The target is the MmyB-like transcription regulator ligand binding domain-containing protein from a Nocardia species.

Target sequence: MMTEESLGDAMLLRPCFGMLLRRHLIELSGTVDREPPTVAELQAEITTDMRNGLELYRPKPTAYLDTRLNVLACNENFAQAFPGLTDGGNLLCWLLNDERSRQTMVEWEDGVRFAVQWWRGLLGQVGEWAWSAELVASYGEHSIFRESWNSGHVTFHRVQPALRLRDLGTGEERVIVPQVFRALRTPNSNNMLIFLGLPI

Starting nanobody, numbered sequentially along the chain: EVQLVESGGGLVQPGGSLRLSCAASGYTFSRFVMGWYRQAPGKGREFVAAINKKDWEVYADSVKGRFTISRDNSKNTVYLQMNSLRAEDTAVYYCAAFDTRRRGTSYWGQGTQVTVSS

This is the structural model for those sequences.
């Protein structure tokens, strides 16, 4: 039930409307909390056309994520921007446990705090809190996670902060502004996100 | 194989208390995030509380301040102390163990009924 919307045109909606529209439609349909699809199930929904679509965003780092921030598919620019984070990886796990995240993100602590607070807000909006609680408890082994989770800044739809990233091969720094949208064209669109890194 | 057995459910009046226990076997207890979930008739499973290997506790908003999760590693047991019970707490309560080394692997008990009724 979370997934039976054919909303091809909705993938063209403005970022804020994409998330708000999807939640509104779920509430109107009477959809309730349901066990989210597995990573494998979501990856199976990613067609060849959708994978080719990631290449249309070159040279921007682009990926499909689930609501737990697992990377379902990504383009080469994403893999280069976030070394060690590709298909099957998890963005929060990469931030908290992979040493390359500290080497890549110039302002690592700020990035982690924002990602955690944003993720908490996302889980509340999509009604998947119960199905991610074990991940929350697991990530709570890290003090920066616990502090960020408990900070009370759970509010929104804020403009994504710019990320200063270091290329680990060249040492060159670049700045991207992440844009995250709901992927409304799939049967499980309530559970799939598009990450798009806009260079500045 | 991990096995979880809940106990301590029963009938209680509103405002009363119960303590649920979940005995675990077949694994090293400290490897898992342990949790309690509940399911009322006609509803999906709902998160109640979880505790990680460093005793960090996470609660659903609906039970925060009334329920306390804890564990005793020497007995491979996790507990849920439920105070100030309300009619809406009526459900089958399930113990769960989530493998922190093999994501996507979880183990569930058979459940214990908690009924809050005057």
């Amino acid at each position: 039930m979370m997934t039976e919307e054919s909303l091809g045109d909705a993938m063209l909606l403005r970022p804020c409307f994409g998330m708000l529209l999807r939640r509104h439609l779920i509430e109107l349909s009477g959809t309730v909390d349901r066990e989210p699809p597995t990573v494998a199930e979501l990856q199976a929904e990613i067609t060849t056309d959708m994978r080719n679509g990631l290449e249309l965003y070159r040279p921007k780092p682009t990926a499909y994520l689930d609501t737990r921030l697992n990377v379902l598919a990504c383009n080469e620019n994403f893999a280069q921007a976030f070394p060690g984070l590709t298909d099957g990886g998890n963005l929060l796990c990469w931030l908290l446990n992979d040493e390359r995240s500290r080497q890549t993100m110039v302002e690592w602590e700020d990035g982690v705090r924002f990602a955690v607070q944003w993720w908490r807000g996302l889980l509340g909006q999509v009604g998947e809190w119960a199905w991610s609680a074990e991940l929350v408890a697991s990530y709570g082994e890290h003090s920066i996670f616990r502090e960020s989770w408990n900070s009370g800044h759970v509010t929104f739809h804020r403009v994504q902060p710019a990320l200063r990233l270091r290329d680990l091969g060249t040492g060159e720094e670049r700045v991207i502004v992440p844009q995250v949208f709901r992927a409304l064209r799939t049967p499980n669109s309530n559970n799939m996100l598009i990450f798009l890194g806009l260079p500045i | 194989e991990v096995q979880l057995v809940e106990s301590g459910g029963g009938l209680v009046q509103p405002g009363g208390s119960l303590r649920l226990s979940c005995a675990a076997s077949g694994y090293t207890f400290s490897r898992f995030v342990m949790g309690w979930y509940r399911q009322a008739p006609g509803k999906g499973r709902e998160f109640v509380a979880a505790i990680n290997k460093k005793d960090w506790e996470v609660y659903a908003d609906s039970v925060k301040g009334r329920f306390t999760i804890s564990r005793d590693n020497s007995k491979n047991t996790v507990y849920l102390q439920m105070n100030s019970l309300r009619a809406e707490d009526t459900a089958v309560y399930y113990c769960a163990a989530f493998d922190t080394r093999r994501r996507g692997t979880s183990y569930w008990g058979q459940g214990t009924q908690v009924t809050v009724s005057s």

All structures and outcomes here come from computed predictions of the interface, not from measurements of binding.

## Mutant 1: V33I + K53Y

In the starting nanobody, which is the first template, V33 of CDR1 lies against the target's helical residues E134, A137 and S138, and K53 of CDR2 rests on target E141. The mutant V33I + K53Y is a poorer predicted binder. It cannot be placed reliably on the target, so its contacts are unknown. Crowding at 33 or the loss of a positive charge beside E141 could be responsible.

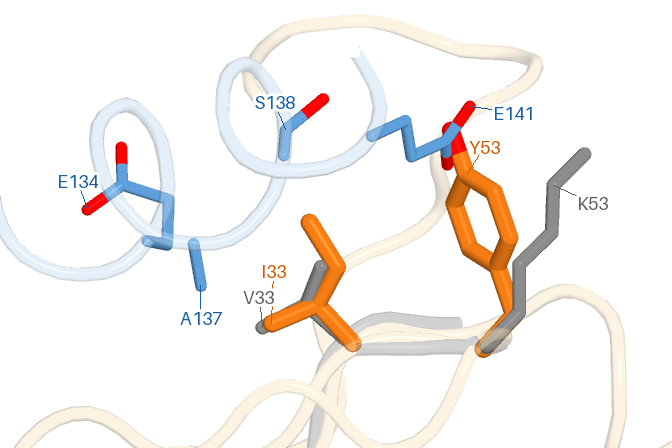
V33I + K53Y beside target E134, A137, S138 and E141, with old side chains in gray, new ones in orange and target residues in blue. Only one of the repeated predictions is pictured each time, with dashes for its possible hydrogen bonds; the description keeps to bonds found in a majority of the models.

## Mutant 2: Y59F + F98R

Y59 in CDR2 only grazes target W129, while F98 in CDR3 leans on target E134. With Y59F + F98R, predicted affinity falls sharply, and no dependable binding geometry emerges. An arginine near a glutamate looks attractive, but a flexible, charged chain may be a poor substitute for a flat ring. The two swaps cannot be judged separately.

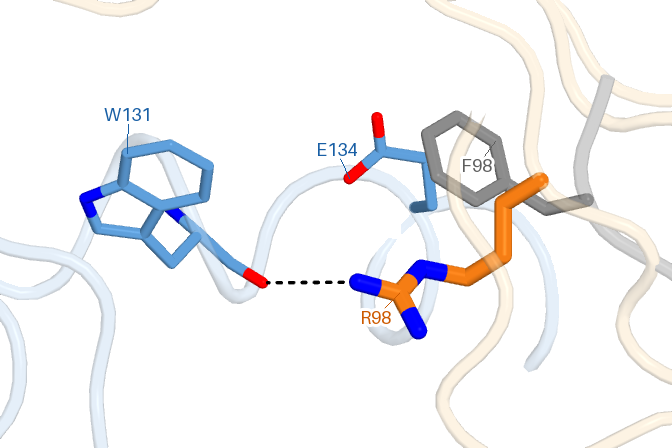
F98R with target W131 and E134.

## Mutant 3: N52L + V58F

Both swaps are in CDR2. N52 touches target A137 and hydrogen-bonds to its backbone, and V58 sits against target W129, V136 and A137. N52L + V58F is predicted to be strongly deleterious, leaving the arrangement of the complex uncertain. Leucine cannot make the side-chain hydrogen bond, and phenylalanine may be too large for valine's place. Either might account for the loss.

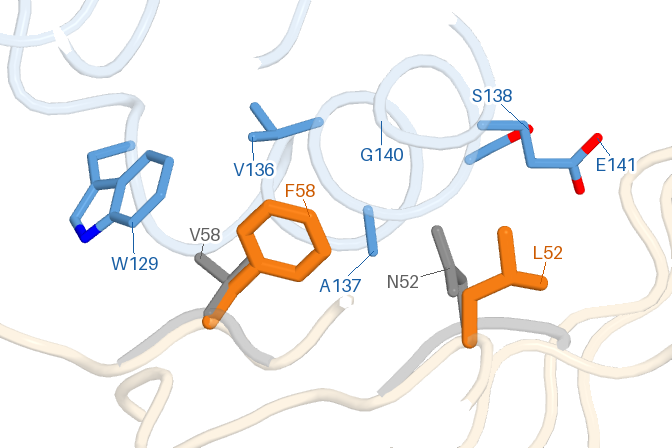
N52L + V58F among target W129, V136, A137, S138, G140 and E141.

## Mutant 4: N52V + F98M

N52V + F98M replaces the asparagine bonded to the backbone of target A137 and the ring resting on target E134. This mutant is expected to be a much weaker binder, again without a trustworthy model of the complex. Both hydrophobic replacements of N52 thus accompany large losses, which suggests that its amide matters, although neither is tested alone.

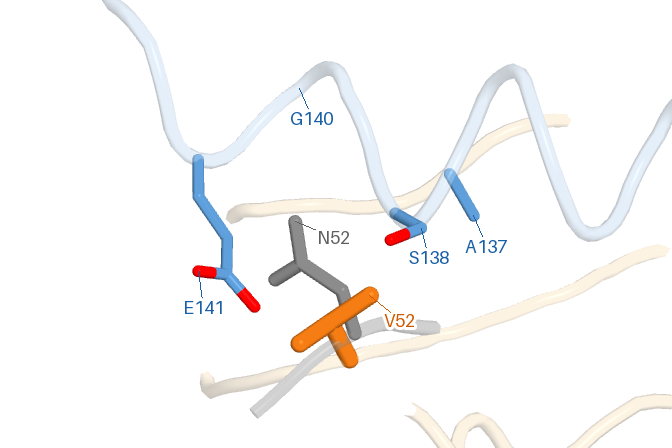
N52V near target A137, S138, G140 and E141.

## Mutant 5: K53S + Y59W

K53S + Y59W shortens the side chain lying on target E141 and enlarges the one brushing target W129. Predicted binding is essentially unchanged. S53 hydrogen-bonds to E141, W59 remains peripheral, and the binder's V33 loses touch with target E134. A small hydroxyl side chain can apparently stand in for lysine here. The starting design remains the template.

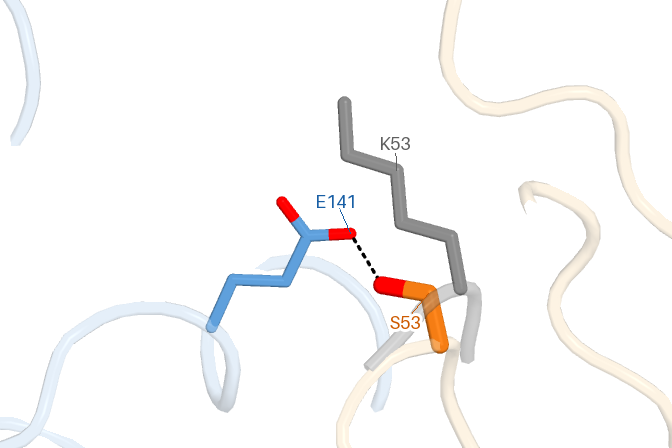
K53S beside target E141.

## Mutant 6: K53R + K54V

The neighboring CDR2 lysines K53 and K54 both lie against target E141. With K53R + K54V, predicted affinity rises, and this mutant becomes the template.

R53 keeps the packing on E141 and adds a salt bridge, while V54 only skims target G140, E141 and R146. The nanobody also repositions: N52 gains a hydrogen bond to the backbone of target G140, R103 reaches target P15, and V33 leaves target E134 and S138. The fit between arginine's guanidinium and the carboxylate is a plausible source of the gain, but removing a lysine near the target's positive R146 may also help.

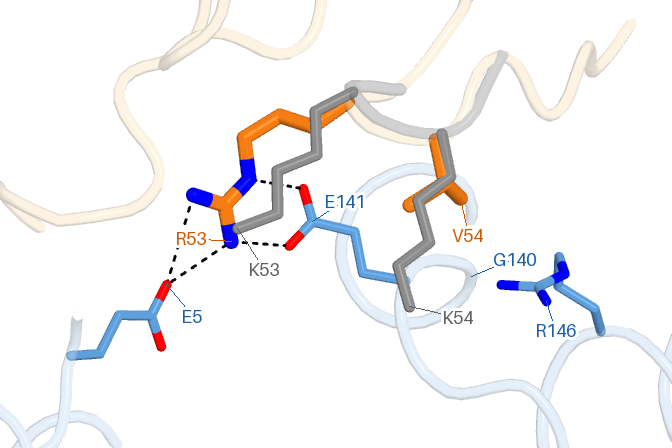
K53R + K54V with target G140, E141 and R146.

## Mutant 7: V58I

In the current template, V58 of CDR2 contacts target V136 and A137. V58I, which adds one methylene group, is predicted to be beneficial and is carried forward. With an adjustment of the binding position, I58 keeps both partners and also reaches target A133. Isoleucine probably covers this nonpolar helical surface more fully than valine, without the bulk of the phenylalanine in mutant 3.

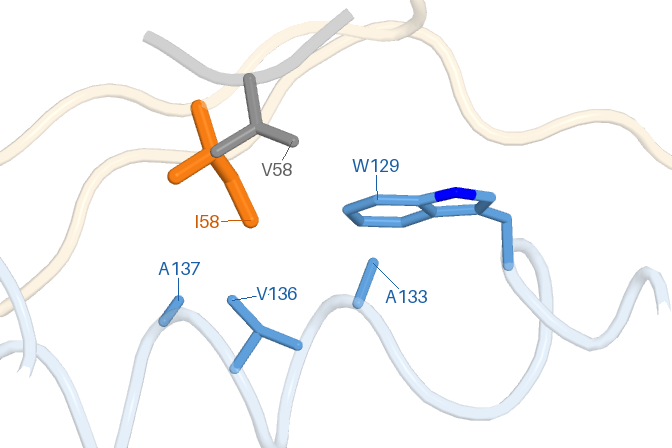
V58I against target W129, A133, V136 and A137.

## Mutant 8: A50F + T100S

A50 in CDR2 hardly reaches target A137, and T100 in CDR3 makes only glancing contact with target S138 and E141. A50F + T100S is a better predicted binder and becomes the new template.

F50 spreads over target A133, E134 and A137, while S100 settles against S138 and hydrogen-bonds to E141. As the nanobody shifts, its framework residue Y37 gains a hydrogen bond to E134, and its V33 and W56 give up contact with A137. The target's small alanines likely leave room that a ring can fill, though the two swaps share the credit.

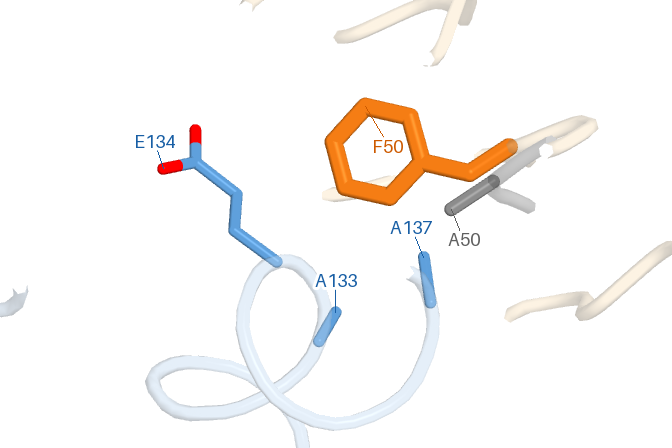
A50F over target A133, E134 and A137.

## Mutant 9: S100K

S100K puts a long, positive side chain in place of the serine that touches target S138 and bonds to target E141. Predicted binding is reduced. K100 does form a salt bridge with E141, but the S138 contact disappears and the nanobody moves, returning W56 to target A137. Since the binder's R53 already pairs with E141, another cation may add too little to repay the loss of a compact fit.

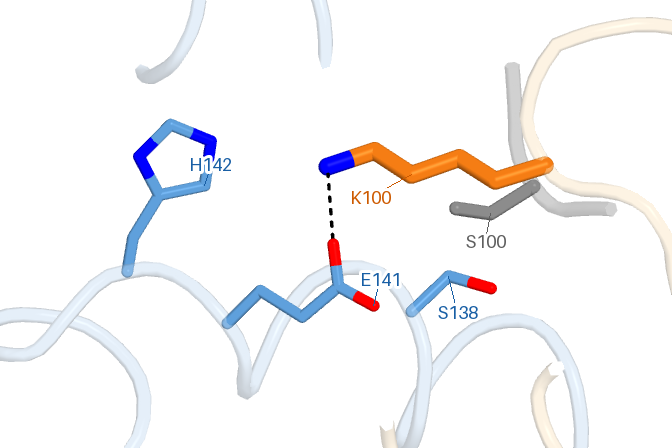
S100K near target S138, E141 and H142.

## Mutant 10: G104T

G104 of CDR3 lies just within reach of G18 in a target loop. G104T is predicted to be neutral, and T104 makes no persistent contact with the target. The position seems to accept a side chain without gaining anything from it, and the template keeps its glycine.

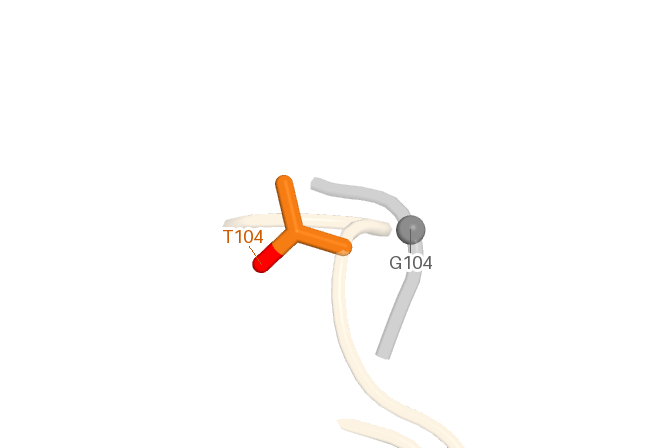
G104T, with no target residue close enough to be drawn.

## Mutant 11: F98Y

F98Y adds a hydroxyl to the CDR3 ring that lies on target E134. The mutant is expected to be a weaker binder. Y98 touches target L135 and S138 as well as E134, but the nanobody shifts, and S100 loses its contacts with target S138 and E141. Accommodating the hydroxyl may disturb the neighboring fit. A residue can gain partners while the interface as a whole suffers.

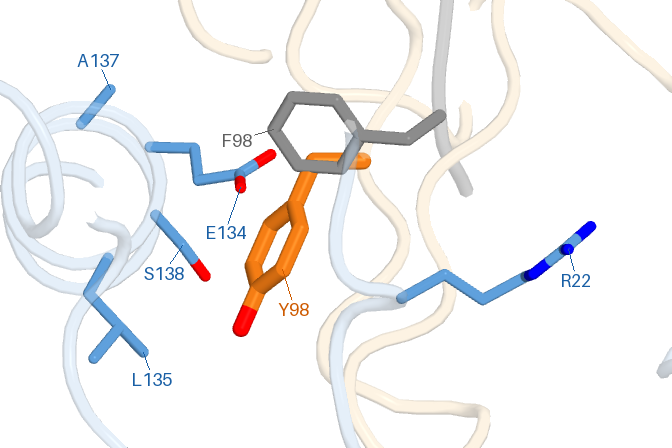
F98Y with target R22, E134, L135, A137 and S138.

## Mutant 12: R53Y

R53Y exchanges the CDR2 arginine, packed on target E141 and salt-bridged to it, for an uncharged ring. Predicted affinity falls steeply. Y53 still lies on E141 and hydrogen-bonds to it, but the salt bridge is gone. In the altered complex, S100 separates from target S138 and E141, and W56 regains target A137. Charge is probably only part of the reason: serine is tolerated at 53 in mutant 5, so tyrosine's rigid bulk may also count.

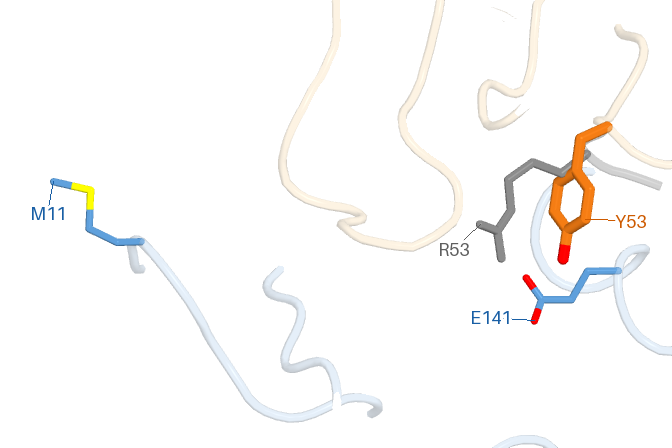
R53Y with target M11 and E141.

## Mutant 13: F98Y + T105D

Both swaps fall in CDR3, where F98 contacts target E134 and T105 has no lasting partner. F98Y + T105D is predicted to be deleterious. D105 forms a salt bridge with R22 in a target loop, Y98 stays on E134, and W56 picks up target A137, but S100 loses its hydrogen bond to target E141. The new ion pair, perhaps weakened by exposure to water, does not appear to make up for the tyrosine.

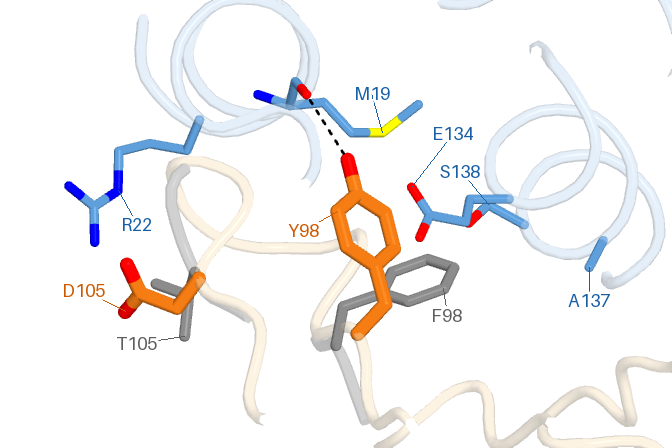
F98Y + T105D near target M19, R22, E134, A137 and S138.

## Mutant 14: S100T + R102H

S100T + R102H restores the original threonine next to target S138 and E141 and replaces a CDR3 arginine that scarcely meets target L7. Predicted binding stays about the same, so the template is retained. The nanobody shifts, T100 touches target M19 and S138 without bonding to E141, and H102 has no stable partner. The serine's hydrogen bond therefore seems dispensable, which hints that A50F supplies much of the gain in mutant 8.

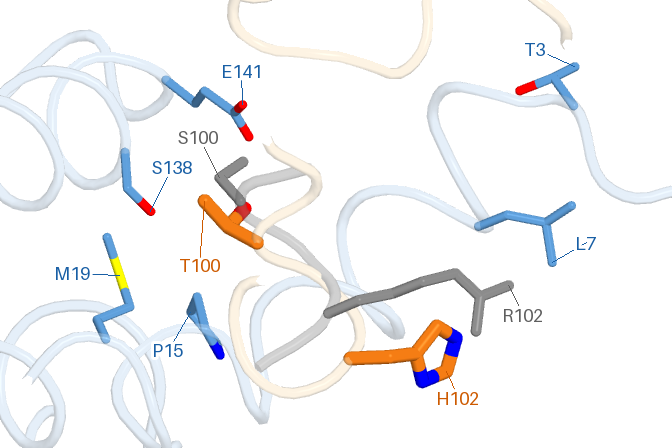
S100T + R102H with target L7, P15, M19, S138 and E141.

## Mutant 15: F50Y + R103K

F50 of CDR2 covers target A133, E134 and A137, and R103 of CDR3 now rests on target G18. F50Y + R103K is predicted to be neutral and is not adopted. Y50 covers the same residues, K103 makes no consistent contact, and the binder's Y37 loses its hydrogen bond to E134. The ring seems to be what matters at 50, while neither lost contact looks essential.

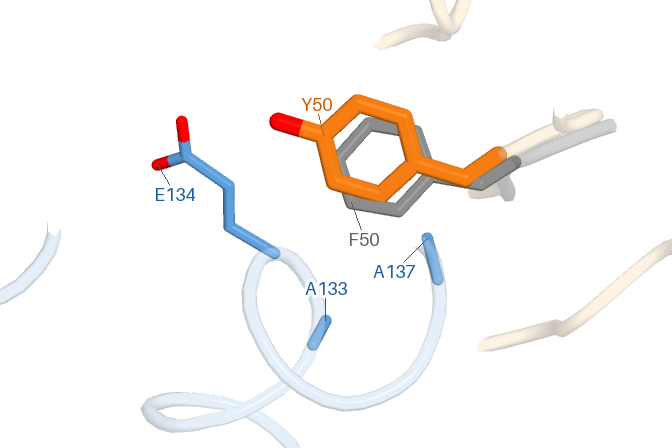
F50Y over target A133, E134 and A137.

## Mutant 16: R53Y + T105A

R53Y + T105A removes the arginine paired with target E141 and trims a CDR3 threonine that has no regular target contact. The mutant is a far poorer predicted binder. Y53 again packs on E141 and hydrogen-bonds to it, and A105 remains unengaged. As the nanobody moves, V33 gains target A137 and S138, and W56 gains A137. The binder's S100 keeps its contacts this time, which points to position 53 itself as the likely cause of the loss here and in mutant 12.

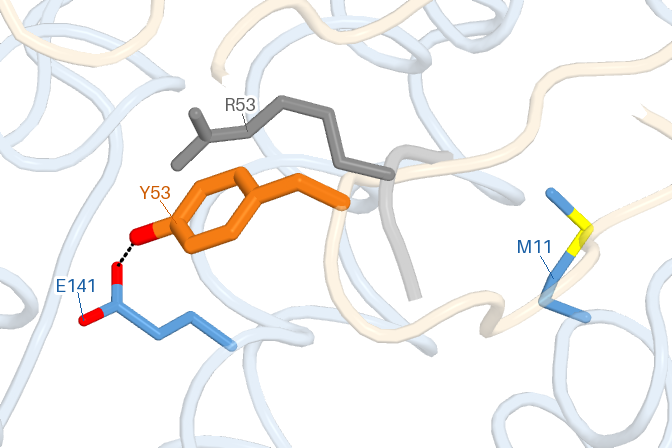
R53Y alongside target M11 and E141.

## The resulting design

The best design is mutant 8, which carries A50F + K53R + K54V + V58I + T100S. It is expected to be a much stronger binder than the starting nanobody, and its interface is predicted with confidence.

Final sequence: EVQLVESGGGLVQPGGSLRLSCAASGYTFSRFVMGWYRQAPGKGREFVAFINRVDWEIYADSVKGRFTISRDNSKNTVYLQMNSLRAEDTAVYYCAAFDSRRRGTSYWGQGTQVTVSS

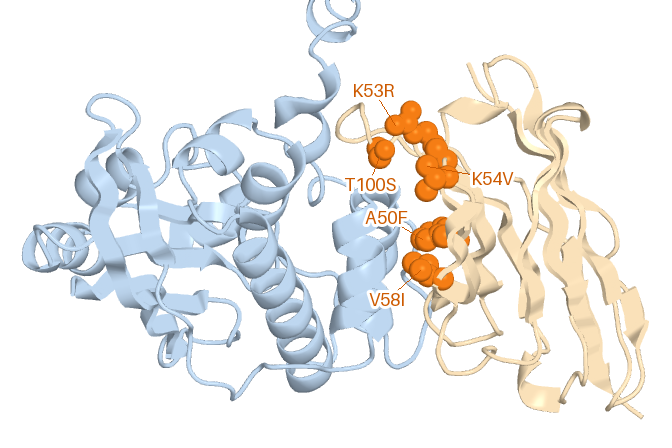
The whole final complex, with the target in pale blue, the binder in pale orange and side chains that differ from the start as orange spheres.

## What the target favors

The predictions favor a binder that covers the target's helical surface from W129 to W149, chiefly with CDR2. The nonpolar patch around target A133, V136 and A137 suits an aromatic ring at binder position 50, either phenylalanine or tyrosine, and isoleucine at 58. The binder's F47 lies on target W129 and A133, and its W56 on target V136, G140, F145, R146 and W149. Neither is varied, nor are framework residues R45 and W108, which meet target I26 and L25.

Among the polar contacts, the predictions favor asparagine at 52, bonded to the backbone of target A137 and G140, and arginine at 53, paired with target E141. Phenylalanine is preferred at 98, against target E134, and a small serine or threonine at 100, against target S138. Positions 102 to 104 appear tolerant of the swaps tried.

The clearest things to avoid are tyrosine at 53 or 98 and lysine at 100, each of which lowers predicted affinity on its own. Hydrophobic residues at 52, phenylalanine at 58, and arginine or methionine at 98 are suspect, but appear only in double mutants. An added salt bridge or extra contact does not by itself improve predicted binding on this surface, where preserving the surrounding fit seems to matter as much.